# Nanobody changes against a pyridoxamine 5'-phosphate oxidase domain protein

A helical proline, ringed by the nanobody's aromatic side chains, is the landmark of this site on a Parcubacteria pyridoxamine 5'-phosphate oxidase N-terminal domain-containing protein. All structures and binding changes here are computational predictions, not observations.

Target: MNTQIQALLDKENVGVLSVLLPDGSPHVSAMHYSYSAEPFRIFVQTALPTNKTWHFERDGDTVKGAFVVGLSENDWVTLQVRGDVSLVRDPARLEEITKIHYAKFPHAEEYRDSGNVFLEIVPNWSRYSDFKTKPKTVIRHIGE

Starting nanobody: EVQLVESGGGLVQAGGSLRLSCVASGITKKLYAMAWYRQPPGNERDWVATILGNRTDYADSVKGRFTVSRDNAKNTLYLQMNSLEPEDTATYYCWDMVRTIWGQGTLVTVSS

Structure prediction before any mutation:
């Protein structure tokens, strides 16, 4: 992964996740996120979907989603991601993800008992844009 | 400290039934997402069943024979095992998906 993109992902704590609901409407949330670089994956912690607008009925179910980081007007950079969003159920995978996530957000572990689960975003499209250059810098296919 | 303790294992004849329990202690909230795994002698740990909110899912090898359930008043996860086969012989573990913790296991032996 390009070092400028890793610097953005490490610097920022909050991104915006969008998913399609069963009725076809978009749902958008600002969330704390963590990530892996190889393979490129994005992780978010959320309340159990059965009480929310998110629906993951069976193991392996995915919904289409999008994620954006670089929301600061002052930084002039953005990372956009589209991909498949799934609920993480596998114990070994969940153990890896929780280590990454709680290394970035150690205080979040104190609220673990509140029924929070993890979503994993698997990118199939990505674009990094740096508007501080002329012409702007664009990087695609991040972590492929 | 959160702990999971399985019980209800033992020796049973093929075709018989057992009900396993997993009692959670040290939790301040409900059981939300839980699973059963099993480890046959000399083998790796295999997924058996998951309960996620009000939804359940099962490995193909146990569908129609096993039922997972939860009693939030008792902080207890159950596995009802019917029509037991010798291939069901294993140590059975419960797993808390929210806290990523395992129980210590309970041995089930199914004799022919």
């Amino acid at each position: 992964m390009n070092t400028q993109i890793q610097a953005l992902l490490d610097k920022e704590n909050v991104g915006v996740l969008s998913v399609l609901l069963p009725d076809g409407s978009p749902h958008v949330s600002a969330m704390h996120y963590s990530y892996s670089a190889e393979p490129f994956r994005i992780f978010v912690q959320t309340a159990l979907p059965t009480n929310k607008t998110w629906h993951f009925e069976r193991d392996g179910d995915t919904v289409k989603g999008a994620f954006v980081v670089g929301l600061s007007e002052n930084d002039w950079v953005t990372l956009q991601v589209r991909g498949d969003v799934s609920l993480v159920r596998d114990p070994a995978r969940l153990e890896e993800i929780t280590k990454i996530h709680y290394a970035k957000f150690p205080h979040a572990e104190e609220y673990r008992d509140s029924g929070n689960v993890f979503l994993e975003i698997v990118p199939n499209w990505s674009r990094y844009s740096d508007f501080k250059t002329k012409p702007k810098t664009v990087i695609r296919h991040i972590g492929e | 400290e959160v702990q999971l303790v399985e019980s209800g294992g033992g020796l049973v004849q093929a075709g018989g039934s057992l009900r396993l329990s997993c009692v959670a202690s040290g939790i301040t909230k409900k059981l939300y997402a839980m699973a059963w795994y099993r480890q046959p002698p000399g083998n790796e740990r295999d997924w058996v069943a998951t309960i996620l909110g009000n939804r359940t899912d099962y490995a193909d090898s146990v569908k129609g024979r096993f039922t997972v359930s939860r009693d939030n008043a008792k902080n207890t996860l159950y596995l009802q095992m019917n029509s037991l086969e010798p291939e069901d012989t294993a140590t059975y573990y419960c797993w808390d998906m929210v806290r990523t913790i395992w129980g210590q296991g309970t041995l089930v032996t199914v004799s022919s």

Numbering is sequential along each chain, with no antibody scheme. That proline, target P91, initially meets binder Y37, W95 and W102. The binder's CDR3 also reaches target R89, L94, R112 and D113, while CDR2 lies by L48, F56 and E57. Each candidate changes the nanobody and is compared with the parent sequence, the best design so far.

## 1. L52I+R99S

L52I+R99S is predicted to be deleterious. In CDR2, isoleucine trades leucine's hydrophobic contacts with target L48 and L87 for target E57. In CDR3, serine gives up the salt bridge to target D113. Either loss could outweigh the contacts gained elsewhere.

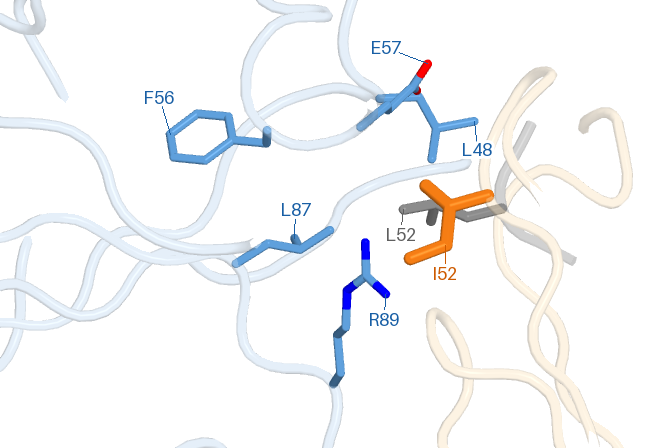
L52I near target L48, E57 and L87, with the old side chain gray, the new one orange and target residues blue. Throughout, dashed lines are the polar contacts of just the one model drawn; only those that persist from model to model count as bonds in the text.

## 2. K29R+D57S

K29R+D57S is predicted to be neutral, so the parent stays. Arginine in CDR1 rests against target D113 as lysine did. In CDR2, aspartate and serine both only graze the target near R89, suggesting little is at stake in this swap.

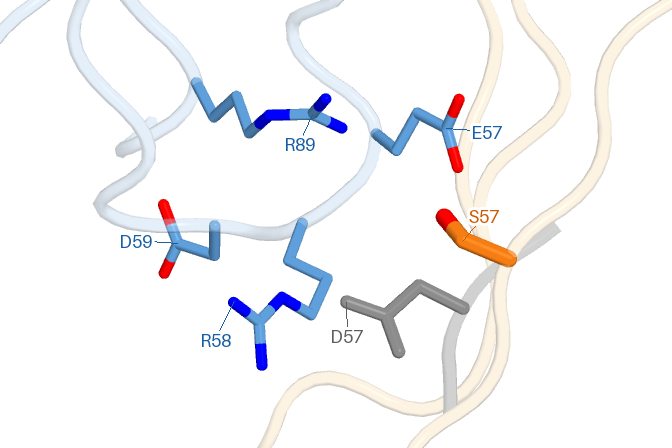
D57S beside target E57, R58, D59 and R89.

## 3. Y32I+L52G

The prediction for Y32I+L52G is deleterious. CDR1 residue 32 moves from target L48 to G115, and glycine at 52 has no side chain to cover L48 or L87. Uncovering that hydrophobic patch is a plausible cost.

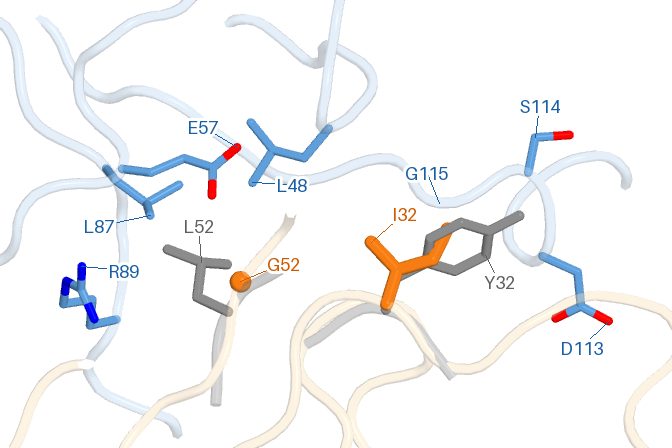
Y32I+L52G with target L48, L87 and G115.

## 4. A33S+R99L

A33S+R99L is predicted to be beneficial and becomes the parent sequence. CDR1 position 33, previously without a steady contact, hydrogen-bonds to the backbone of target N116. L99 abandons the D113 salt bridge and only skims target Y102 and E109.

The nanobody also shifts. Binder V98 gains a backbone hydrogen bond to target Y102 and M97 reaches L94, while T100 loses its hydrogen bond to R112. The salt bridge appears dispensable here, though neither change can be credited alone.

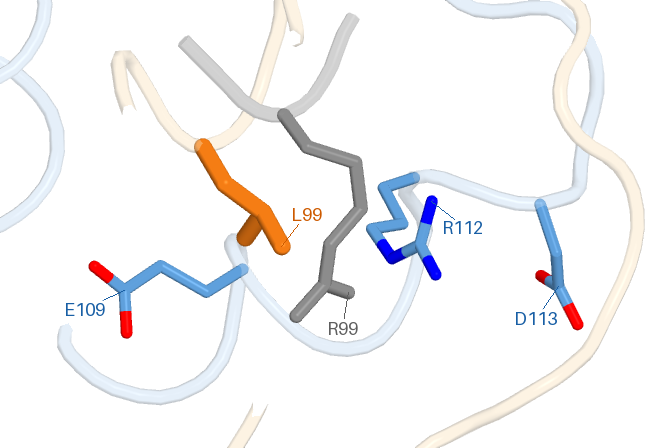
R99L near target E109, R112 and D113.

## 5. L52A+T100V

L52A+T100V is predicted to be strongly deleterious, with no reliable binding arrangement. In the parent, L52 leans on target W54, and CDR3's T100 lies along target L94, E95 and T98, hydrogen-bonding to the last. Alanine shortens one side chain and valine removes the other's hydroxyl, but the costs cannot be separated.

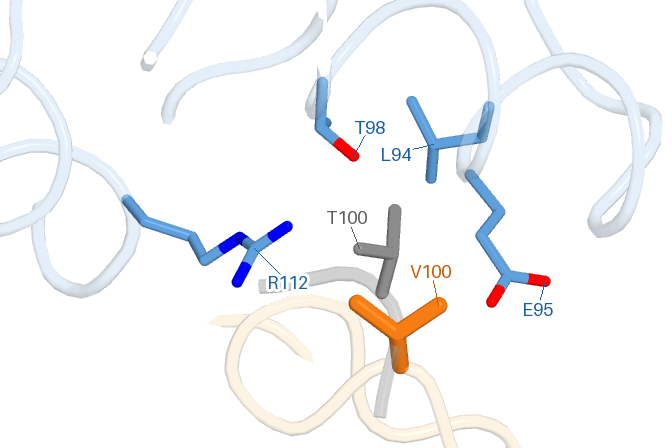
T100V with target L94, E95, T98 and R112.

## 6. L31Y+L52S

For L31Y+L52S, the predicted effect is severely deleterious, and placement is again uncertain. Tyrosine adds bulk at a CDR1 position with no steady target contact. Serine replaces the leucine beside target W54 with a small polar group, probably a poor partner for that ring.

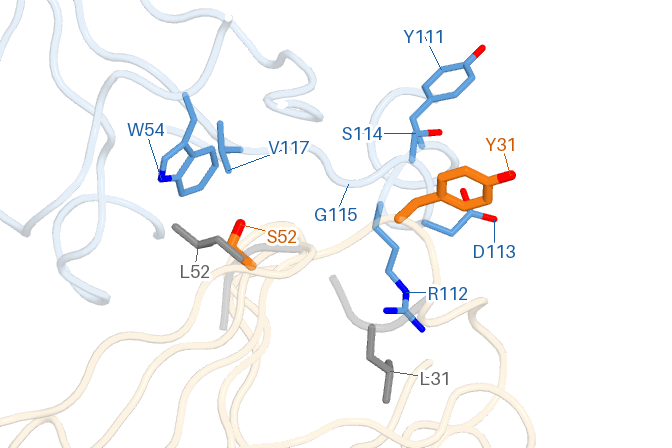
L31Y+L52S laid onto the parent's pose, near target W54, R112 and D113.

## 7. D57E+T100A

D57E+T100A is predicted to be beneficial, and both changes carry forward. Binder D57 only brushed the target, whereas glutamate, one methylene longer, forms a salt bridge with target R89. A100 loses threonine's hydrogen bond and L94 contact but stays against target E95 and T98. Framework W102 gains a hydrogen bond to E95. Better reach at 57 and a closer fit at 100 may both contribute.

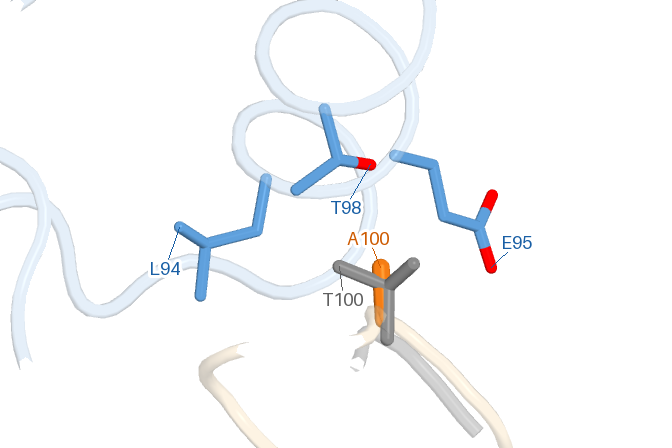
T100A against target L94, E95 and T98.

## 8. V98N+A100V

V98N+A100V comes out as strongly deleterious in the prediction. N98 hydrogen-bonds to target Q45 and the D113 backbone, but valine's backbone bond to Y102 is gone. V100 adds contact with target L94. Meanwhile, binder S33 loses its bond to target N116, and binder D96 its salt bridge to R112. The new contacts seem to come at the expense of the wider fit.

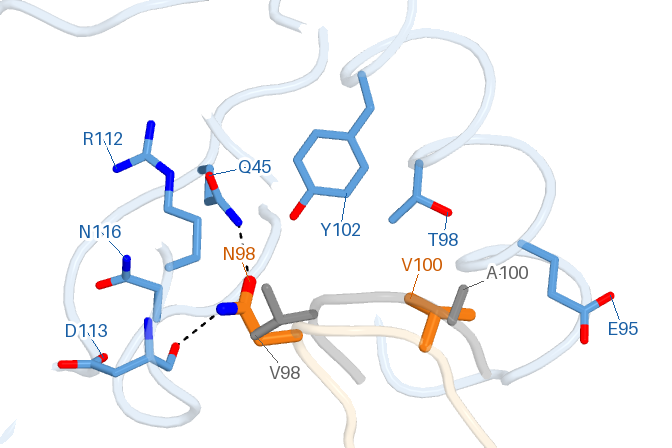
V98N+A100V with target Q45, T98, Y102, D113 and N116.

## 9. G53N+A100W

G53N+A100W is predicted to be highly deleterious and yields no dependable complex. The parent's CDR2 glycine just reaches target L48, and A100 sits against E95 and T98. Tryptophan may be too large beside that helix, although asparagine could also disturb CDR2.

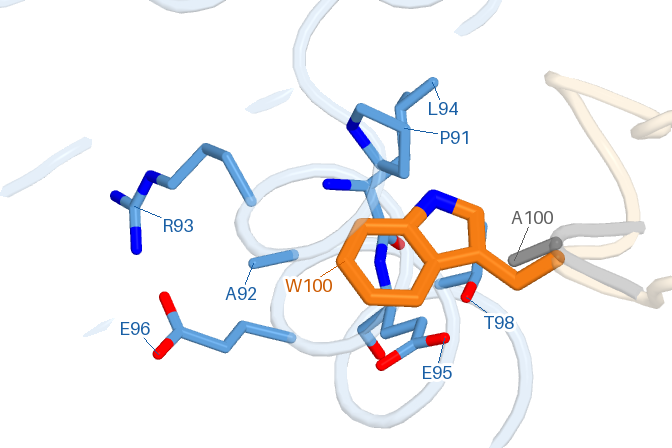
A100W laid onto the parent's pose, beside target L94, E95 and T98.

## 10. L52F+E57W

A strongly deleterious effect is predicted for L52F+E57W, with no settled placement. Tryptophan cannot keep the salt bridge to target R89. Phenylalanine also adds a rigid ring where leucine lightly meets target L48, W54, R89 and V117, so crowding may compound the lost charge.

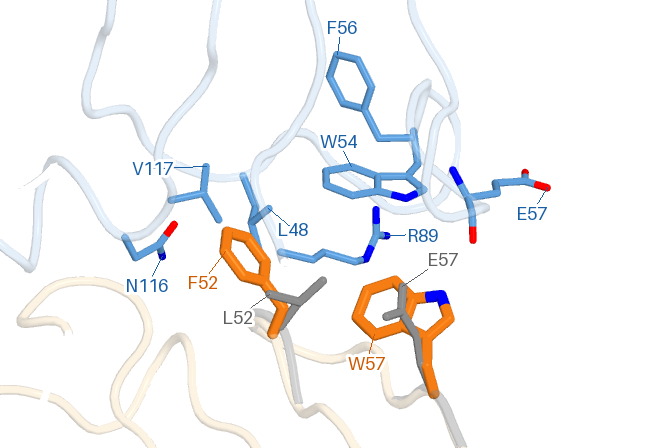
L52F+E57W laid onto the parent's pose, near target L48, W54 and R89.

## 11. R55F+A100N

R55F+A100N is predicted to be severely deleterious, leaving the binding mode unresolved. CDR2's R55 contacts target W54 and hydrogen-bonds to the backbone of target E57. Phenylalanine would relieve charge repulsion near R89 but cannot donate that bond from its side chain. Asparagine brings a larger, polar group to alanine's place against target E95 and T98.

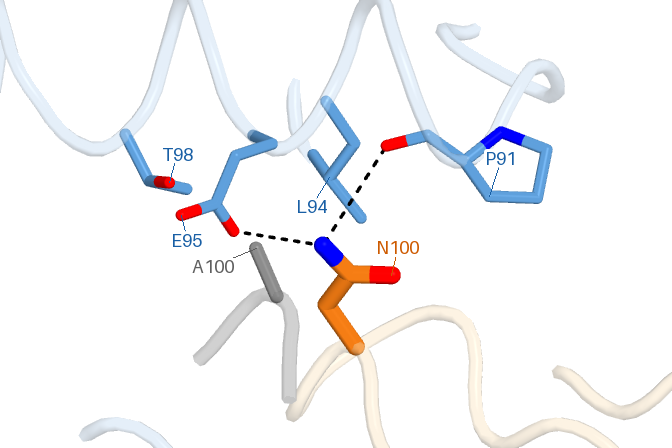
A100N with target P91, L94, E95 and T98.

## 12. G53S+W95F

G53S+W95F is predicted to be beneficial, giving a new parent sequence. S53 makes only glancing contact with target L48 and G115. In CDR3, phenylalanine keeps tryptophan's contacts with target P91 and L94 but drops E95. Binder A100 now reaches L94, and Y32 reaches G115. The smaller ring may let the surfaces settle together, though serine's share is unknown.

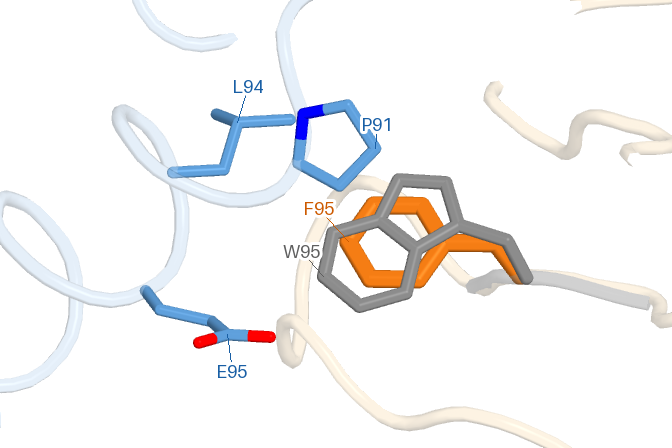
W95F against target P91, L94 and E95.

## 13. M34Q+F95I

M34Q+F95I is predicted to be strongly deleterious, with no trustworthy placement. Isoleucine removes the flat ring over target P91 and L94, and aromatic faces often suit proline. CDR1's M34 scarcely meets target R112, but this position usually points into the nanobody core, where glutamine could also do harm.

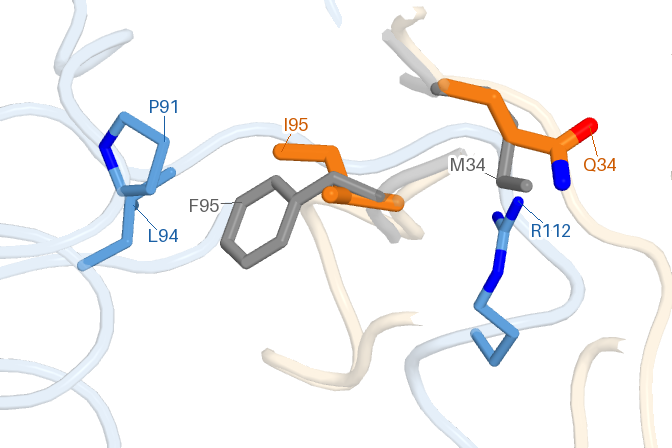
M34Q+F95I laid onto the parent's pose, with target P91, L94 and R112.

## 14. T28S+L99V

The predicted effect of T28S+L99V is neutral, and the parent stands. Serine in CDR1 loses threonine's hydrogen bond to target D113, while residue 99 exchanges contact with target R112 for E109. Both positions seem to have some latitude, unless their effects cancel.

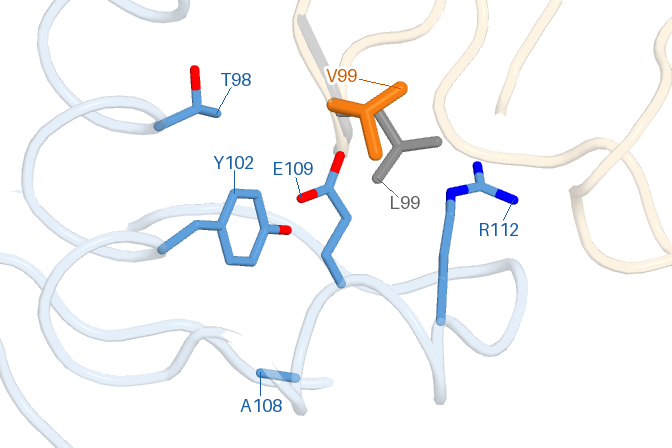
L99V near target Y102, E109 and R112.

## 15. G26D+L99F

G26D+L99F is predicted to be neutral and is not kept. CDR1 position 26, previously without a steady contact, gains a salt bridge to target R112. F99 extends leucine's R112 contact to target Y102, A108 and Y111, while binder V98 loses touch with R112. The contacts do not explain why these additions bring no gain.

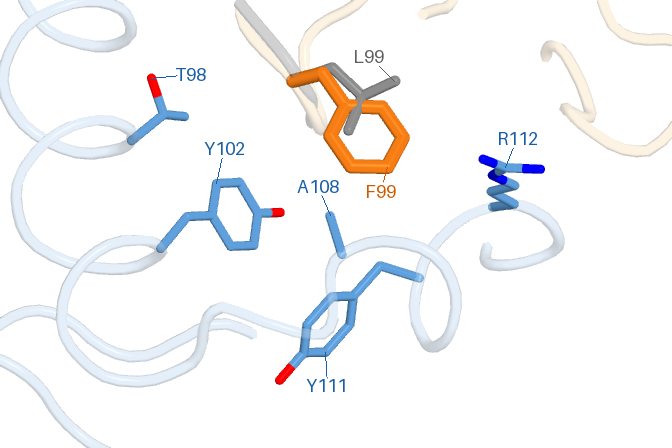
L99F among target Y102, A108, Y111 and R112.

## 16. L52F+F95H

L52F+F95H is predicted to be highly deleterious, and no credible arrangement emerges. Phenylalanine enlarges the leucine that rests on target L48. Histidine keeps a ring at 95, but its polarity probably suits target P91 and L94 less well. Either change could be responsible.

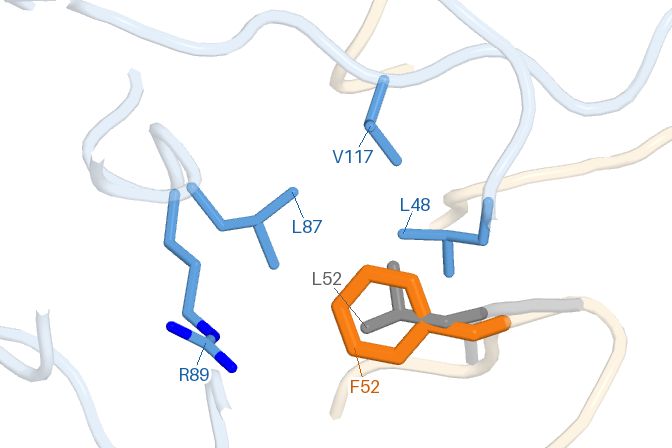
L52F laid onto the parent's pose, near target L48, L87, R89 and V117.

## 17. E57D+F95K

For E57D+F95K the prediction is strongly deleterious, without a well-defined complex. Aspartate keeps the charge but shortens the reach to target R89, which it only grazed in earlier designs. Lysine puts a charge where phenylalanine covered hydrophobic target P91 and L94, which may be the greater cost.

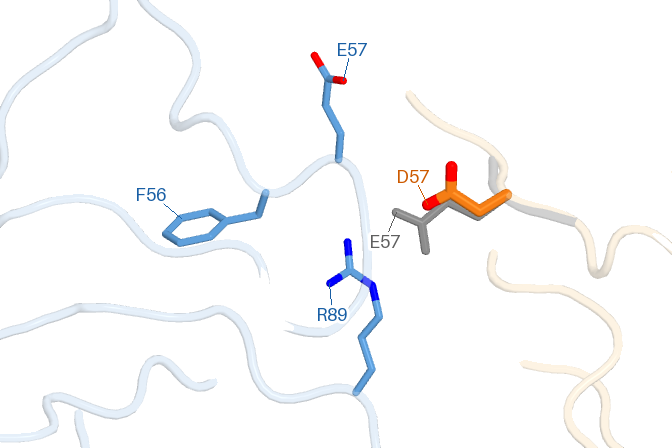
E57D laid onto the parent's pose, with target F56, E57 and R89.

## What this target wants

Candidate 12 is the best design overall, carrying A33S+G53S+D57E+W95F+R99L+T100A. It is predicted to bind far better than the start, with a confidently modelled interface.

Final nanobody: EVQLVESGGGLVQAGGSLRLSCVASGITKKLYSMAWYRQPPGNERDWVATILSNRTEYADSVKGRFTVSRDNAKNTLYLQMNSLEPEDTATYYCFDMVLAIWGQGTLVTVSS

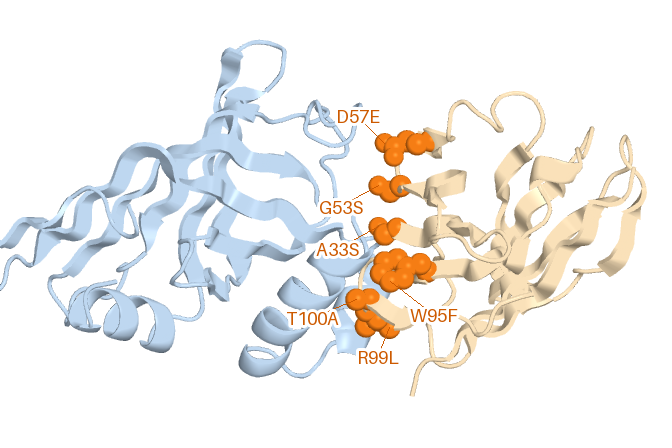
The final complex, with the target pale blue, the binder pale orange and side chains that differ from the start as orange spheres.

Because changes came in pairs, preferences at single positions are inferences. The predictions favor covering target P91 and L94 with aromatic and hydrophobic side chains: binder Y37, F95, M97 and W102. They favor a small alanine at 100 against that helix, leucine at 52 beside target L48, and a glutamate at 57 long enough to reach target R89.

The favored polar contacts link binder S33 to the target N116 backbone, binder R55 to the F56 backbone, binder D96 to R112, and the binder V98 backbone to Y102. Position 99 appears to accept leucine, valine or phenylalanine.

The predictions argue against replacing L52, putting nonaromatic or polar residues at 95, enlarging A100, and trading V98 for asparagine. Extra contacts alone do not ensure a predicted gain, especially when they displace existing ones.